# Shaping a minibinder against RadB

A tryptophan, with its broad double ring, was the landmark of a helical patch on RadB, a DNA repair and recombination protein from a Candidatus Bathyarchaeota archaeon.

Target sequence: MVSSEAYREKMIIPFGCMKIDELFDGGLKVGELTLVYGDYGTGKTLLCFMVTLKCLEKGYKVIYVTTEKPFAIERLVQLAEKTVLEDMKKEILKNLIVITPENFLEQTEIVYKLEFFITQKVKLVIFDSITERYREVLSGKKASIWANKVLNEQMALLKYIASSKEISIIVTGNTTDVISSSSQVGKDVVASKVIKYWCDNIIRLERKDDERILTVEVKKGTSKNISIKFKITSEGISYGYD

Starting binder, 64 residues: MYIELRKLVLELIKKAVAGDPEAKKLAEKLLAIAKEERSKSTNGKKAFYQAQIDVIEAILEELQ

The binder faced this patch with its first and third helices, and every residue numbered above 100 belongs to the target. All structures and outcomes here were computed rather than measured, and real binding may differ.

## 1. Positions 2 and 3

We began in helix 1, with glutamine in place of Tyr2 and phenylalanine in place of Ile3. Both original residues touched Tyr160; the tyrosine also hydrogen-bonded to Glu153, and the isoleucine met Glu115.

The predicted effect was negative, so the starting design remained the current lead. Phe3 reached Phe116, but Gln2 found no steady partner, and the binder's Phe48 lost much of its packing. Losing the tyrosine may have loosened this end.

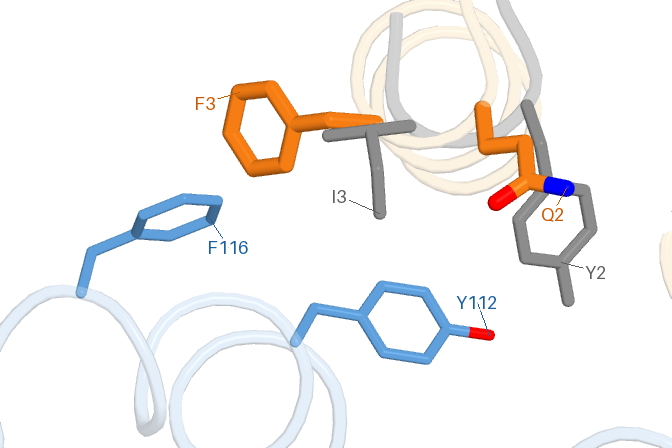
Phenylalanine in place of Ile3 and glutamine in place of Tyr2 near Tyr112 and Phe116, with the old binder overlaid on the new pose (old side chains gray, new orange, target residues blue). Each close-up shows one of several predicted models, with close polar atoms joined by dashes; the discussion ignores those that don't recur across predictions.

## 2. Position 48

This mutant had leucine in place of Phe48, whose helix 3 ring lay against Ala156, Lys159, Tyr160 and Trp198.

Here the predicted effect was positive, and the mutant became the current lead. Leucine kept Ala156 and Tyr160, left the other two and gained Leu157. A smaller hydrophobic group probably fitted this spot more easily.

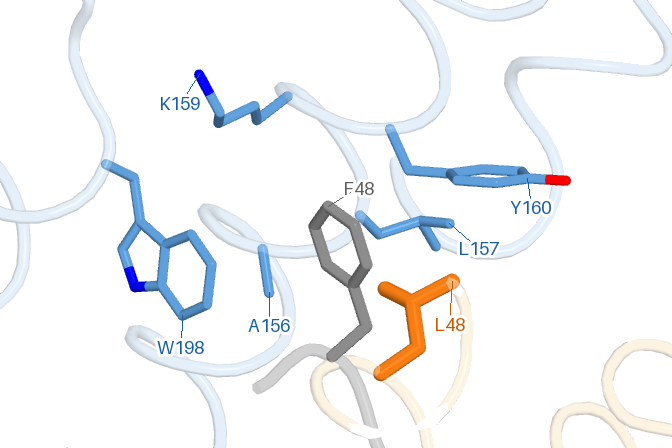
Leucine in place of Phe48, with Ala156, Leu157, Lys159, Tyr160 and Trp198.

## 3. Positions 14 and 62

Two charges were reversed: glutamate in place of Lys14, which touched Leu105 and formed a salt bridge with Glu109, and lysine in place of Glu62, which rested against Trp146.

The pair had a negative predicted effect and was dropped. Glu14 kept Leu105 but could not bridge to another acid, while Lys62 made no lasting contact. Either loss could have been responsible.

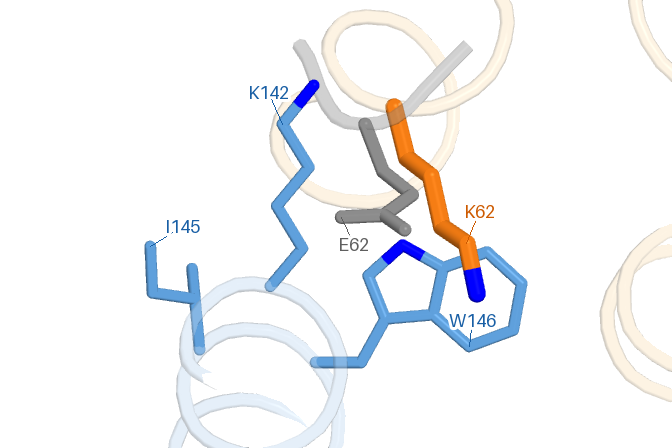
Lysine in place of Glu62, near Lys142, Ile145 and Trp146.

## 4. Position 48

Next came tryptophan in place of Leu48, which sat among Ala156, Leu157 and Tyr160.

The predicted effect was strongly negative, and leucine stayed. Tryptophan touched Tyr160 and Trp198 but lost Ala156 and Leu157, suggesting that it was too bulky to settle against the target helix.

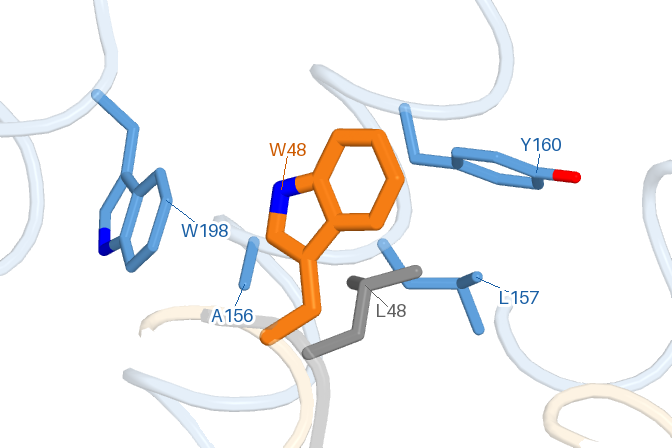
Tryptophan in place of Leu48, with Ala156, Leu157, Tyr160 and Trp198.

## 5. Position 55

Midway along helix 3, methionine stood in place of Val55, a neighbor of Lys149, Val150 and Glu153.

Its predicted effect was negative, so valine was retained. Methionine met the same partners, leaving the result unexplained by contacts, though a longer, more flexible chain may have cost more to hold still.

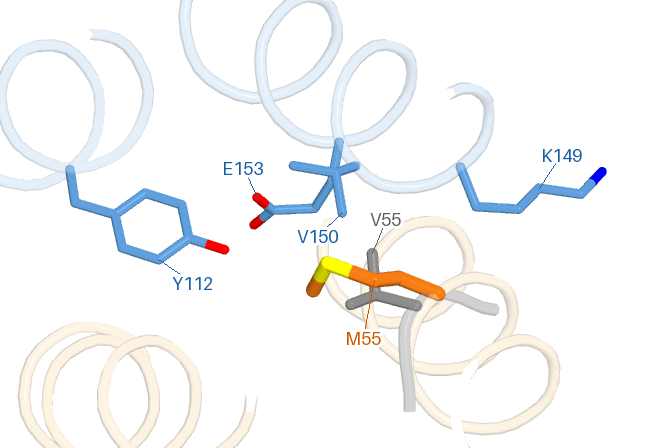
Methionine in place of Val55, with Tyr112, Lys149, Val150 and Glu153.

## 6. Positions 2 and 51

This mutant combined methionine in place of Tyr2, which hydrogen-bonded to Glu153, with leucine in place of Ala51, which lay against that same glutamate.

A large negative effect was predicted, and neither mutation survived. The binder could no longer be placed with confidence. Crowding at position 51 was one possible cause, and the missing tyrosine another.

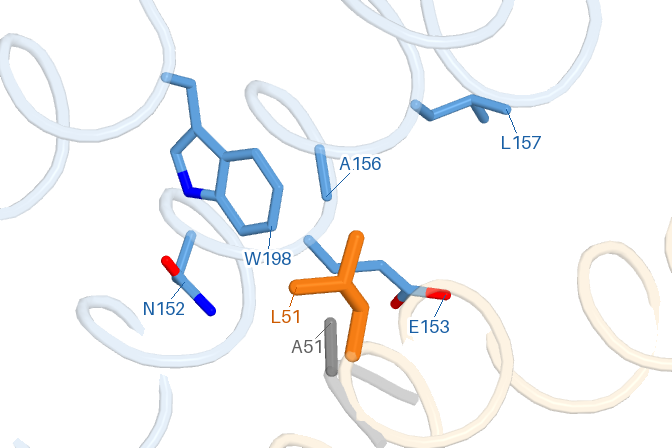
Leucine in place of Ala51 near Glu153, Ala156 and Leu157, with the mutant overlaid on the earlier design's pose.

## 7. Position 14

Here we had arginine in place of Lys14, the helix 1 partner of Leu105 and Glu109.

The predicted effect was neutral, and the current lead kept its lysine. Arginine gave up Leu105 but preserved the salt bridge, so either positive side chain appeared to serve.

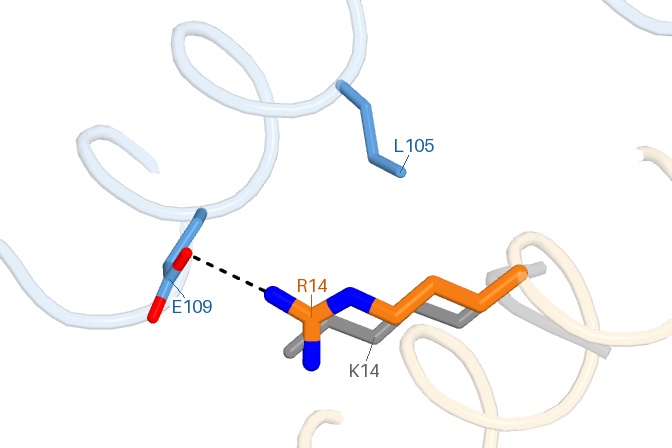
Arginine in place of Lys14, with Leu105 and Glu109.

## 8. Position 10

One turn earlier, the mutation was aspartate in place of Leu10, which leaned on Glu109 and Tyr112.

It was discarded with a strongly negative predicted effect. Aspartate still touched Tyr112, but brought its negative charge close to Glu109, and the binder's Arg6 lost its bonds to Glu115 and the Tyr112 backbone. Repulsion and poorer hydrophobic cover probably both contributed.

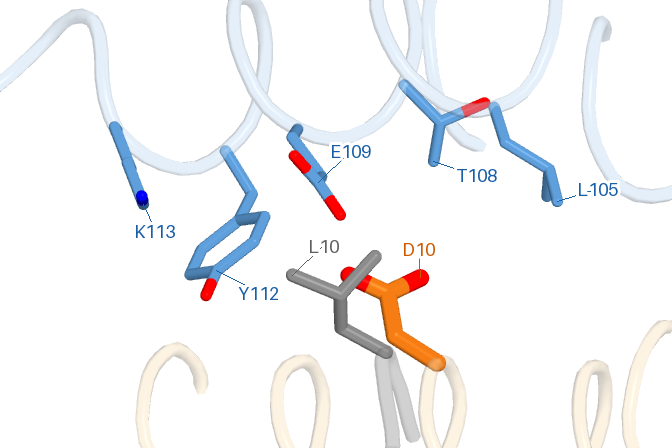
Aspartate in place of Leu10, with Thr108, Glu109, Tyr112 and Lys113.

## 9. Positions 48 and 62

Helix 3 received valine in place of Leu48, which touched Ala156, Leu157 and Tyr160, and alanine in place of Glu62, which touched Trp146.

Together they had a positive predicted effect and entered the current lead. Both kept their partners. Elsewhere, Val9 met Tyr112, Ile13 met Leu105 and Ala47 met Trp198, although Tyr2 lost its bond to Glu153. Smaller side chains may have let the helices seat better, but neither mutation could be credited alone.

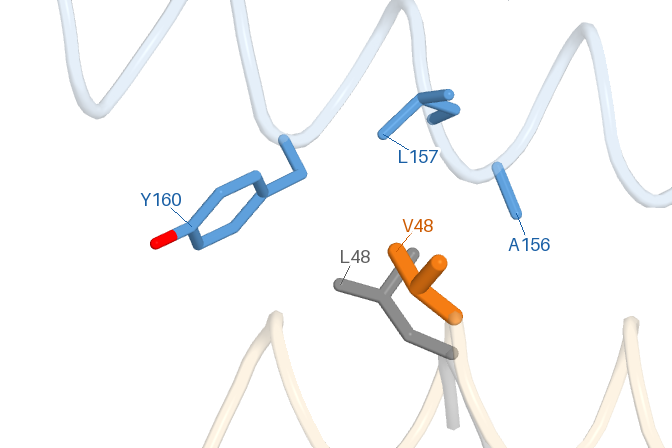
Valine in place of Leu48, with Ala156, Leu157 and Tyr160.

## 10. Positions 44 and 56

Also in helix 3, we had serine in place of Gly44, which only grazed Tyr160, and alanine in place of Ile56, which had no regular target contact.

The predicted effect was negative and large, so both were left behind. Serine pressed against Tyr160, Ala56 stayed off the target, and the binder's Val48 and Val55 lost Tyr160 and Glu153, respectively. Serine may have nudged the helix aside, or alanine may have weakened the binder's core.

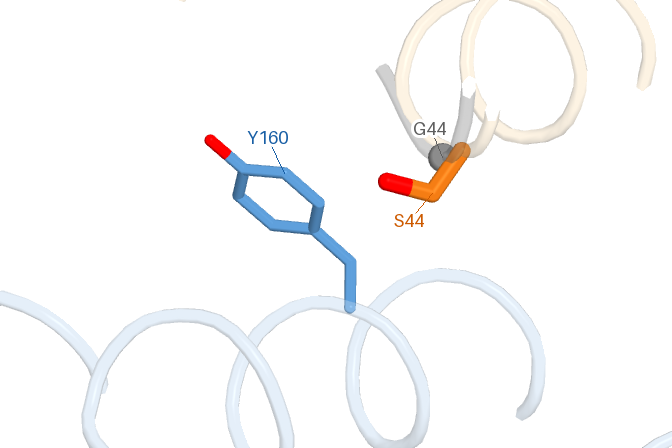
Serine in place of Gly44, beside Tyr160.

## 11. Position 52

This mutant carried aspartate in place of Gln52, which lay against Glu153 and hydrogen-bonded to it.

With a negative predicted effect, it was set aside. The hydrogen bond gave way to a close approach of like charges, and the binder's Arg6 left Tyr112 and Glu115 for Glu153. The target's acid apparently preferred a neutral hydrogen-bond donor to another acid.

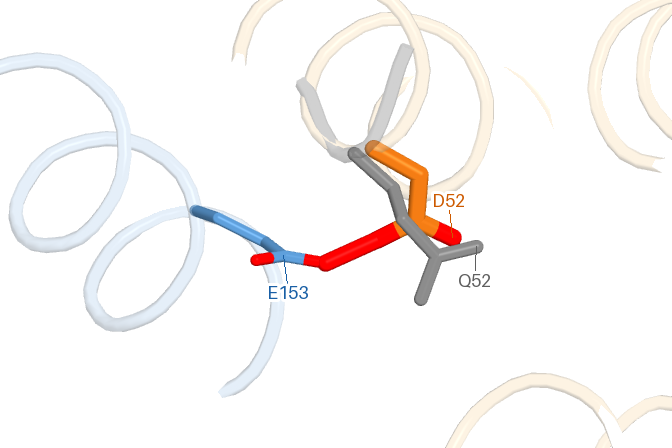
Aspartate in place of Gln52, beside Glu153.

## 12. Position 54

Nearby came glutamine in place of Asp54, which just brushed Lys149.

The predicted effect was negligible, and aspartate remained. Glutamine only skimmed Lys149 and Asn152, so this position was probably too peripheral for its charge to matter much.

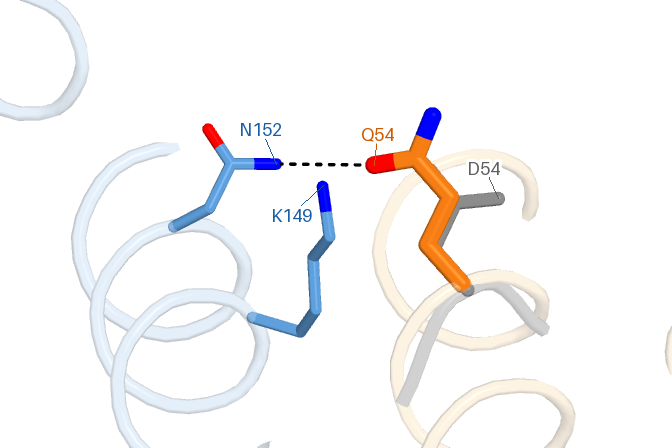
Glutamine in place of Asp54, with Lys149 and Asn152.

## 13. Positions 6 and 47

This mutant had proline in place of Arg6 and leucine in place of Ala47. The arginine touched Tyr112 and Leu157, hydrogen-bonded to the Tyr112 backbone and formed a salt bridge with Glu115. The alanine touched Trp198.

The predicted effect proved strongly negative, and the current lead stood. Leu47 still met Trp198, but Pro6 kept only the packing with Tyr112. Proline was the likelier cause, since it removed the polar bonds and tends to disrupt helices, though it was not tested alone.

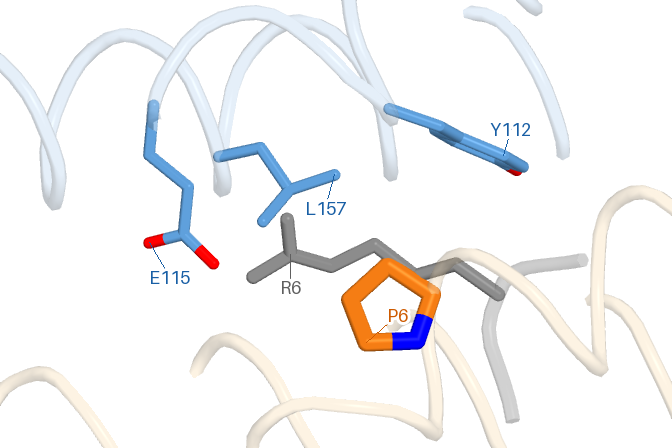
Proline in place of Arg6, with Tyr112, Glu115 and Leu157.

## 14. Position 62

Near the binder's C-terminus, valine went in place of Ala62, a contact of Trp146.

The predicted effect was neutral, so alanine stayed. Valine touched Lys142 instead, and the binder's Ile59 also lost Trp146. This end of the helix seemed to tolerate some rearrangement.

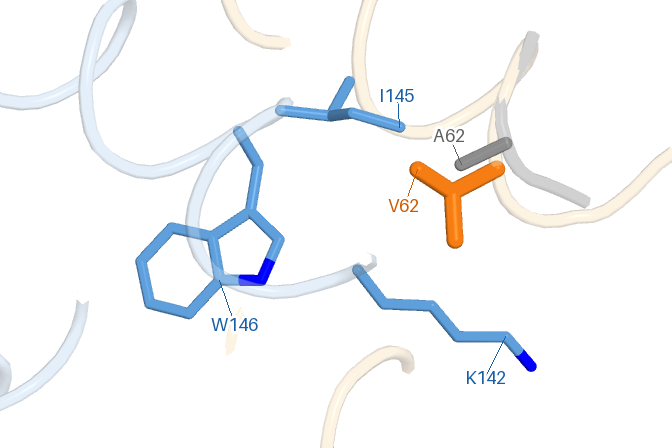
Valine in place of Ala62, with Lys142, Ile145 and Trp146.

## 15. Positions 58 and 59

Two helix 3 residues lying against Trp146 changed together, with glutamate in place of Ala58 and threonine in place of Ile59.

For this pair the predicted effect was negative, and it went no further. Glutamate touched Ile145, Trp146 and Lys149, and threonine hydrogen-bonded to Trp146, but the binder's Ile13 lost Leu105 and Val150. The new polar contacts probably did not repay the lost hydrophobic packing.

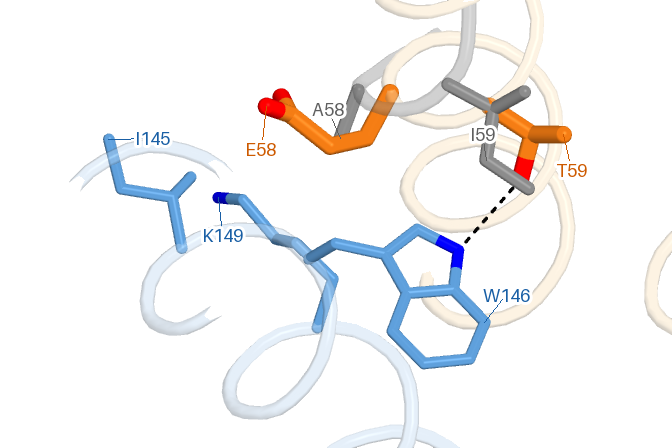
Glutamate in place of Ala58 and threonine in place of Ile59, with Ile145, Trp146 and Lys149.

## 16. Positions 3 and 45

This mutant paired phenylalanine in place of Ile3, by then without a steady target partner, with leucine in place of Lys45, which touched Tyr160 from helix 3.

A positive effect was predicted, and both joined the current lead. Phe3 lay against Glu115 and Phe116, Leu45 kept Tyr160, and Tyr2 gained packing with Glu115 and Tyr160. Better cover of these aromatic rings was a plausible reason. Phe3 had fared differently alongside Gln2, so its value could not be separated from its companions.

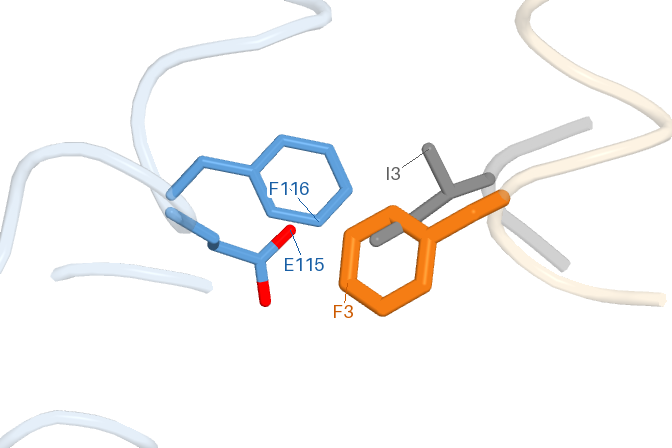
Phenylalanine in place of Ile3, with Glu115 and Phe116.

## 17. Position 13

In helix 1 we had leucine in place of Ile13, which nestled among Leu105, Trp146 and Val150.

The swap was neutral in its predicted effect and was not adopted. Leucine reached the same partners, suggesting that the exact branching mattered little.

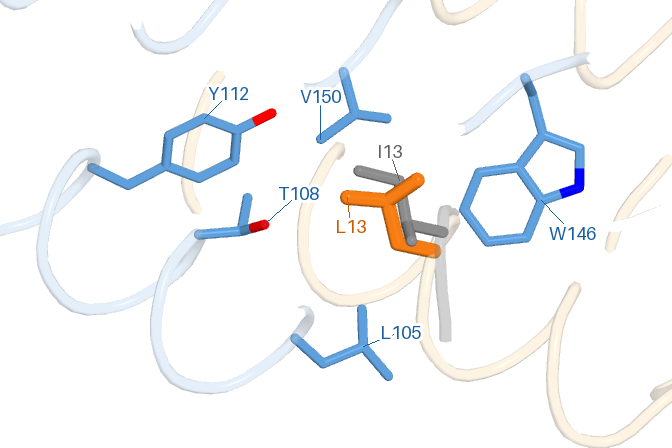
Leucine in place of Ile13, with Leu105, Thr108, Tyr112, Trp146 and Val150.

## 18. Positions 42 and 47

Proline went in place of Thr42, a loop residue with no stable target contact, and in place of Ala47, which touched Trp198.

Their predicted effect was negligible, leaving the current lead unchanged. Pro42 stayed off the target and Pro47 kept Trp198, though Tyr2 lost Tyr160. Loops and the early part of a helix often accommodate proline, which may explain the tolerance.

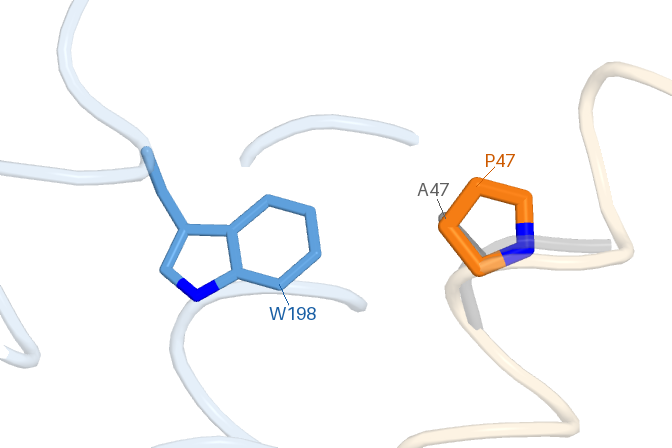
Proline in place of Ala47, beside Trp198.

## What the predictions favored

The best design was mutant 16, predicted to be far better than the start, with a confidently modelled interface. It differed from the start by Phe3, Leu45, Val48 and Ala62.

Final sequence: MYFELRKLVLELIKKAVAGDPEAKKLAEKLLAIAKEERSKSTNGLKAVYQAQIDVIEAILEALQ

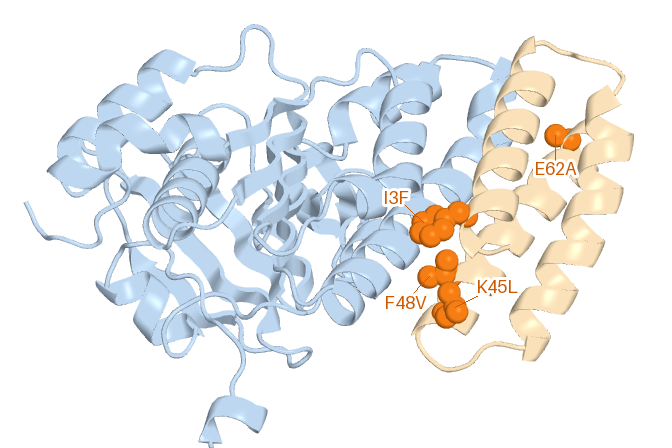
The whole final complex, with the target pale blue, the binder pale orange and side chains that differ from the start as orange spheres.

On helix 1, the predictions favored aromatic rings at binder positions 2 and 3, near the target's Tyr160 and Phe116, and arginine at 6 to engage Tyr112 and Glu115. Position 10 suited a hydrophobic side chain over Tyr112, position 13 took isoleucine or leucine, and position 14 took lysine or arginine.

On helix 3, they favored compact hydrophobic residues at 48 and 55, a hydrogen-bond donor at 52 for Glu153, and nonpolar residues at 58 and 59 against Trp146. Leucine at 45 and alanine at 62 accompanied gains, though only in paired mutations.

The things to avoid, by these predictions, were acids facing Glu109 or Glu153, large rings at 48, methionine at 55 and, less certainly, proline at 6 or added bulk at 44 and 51.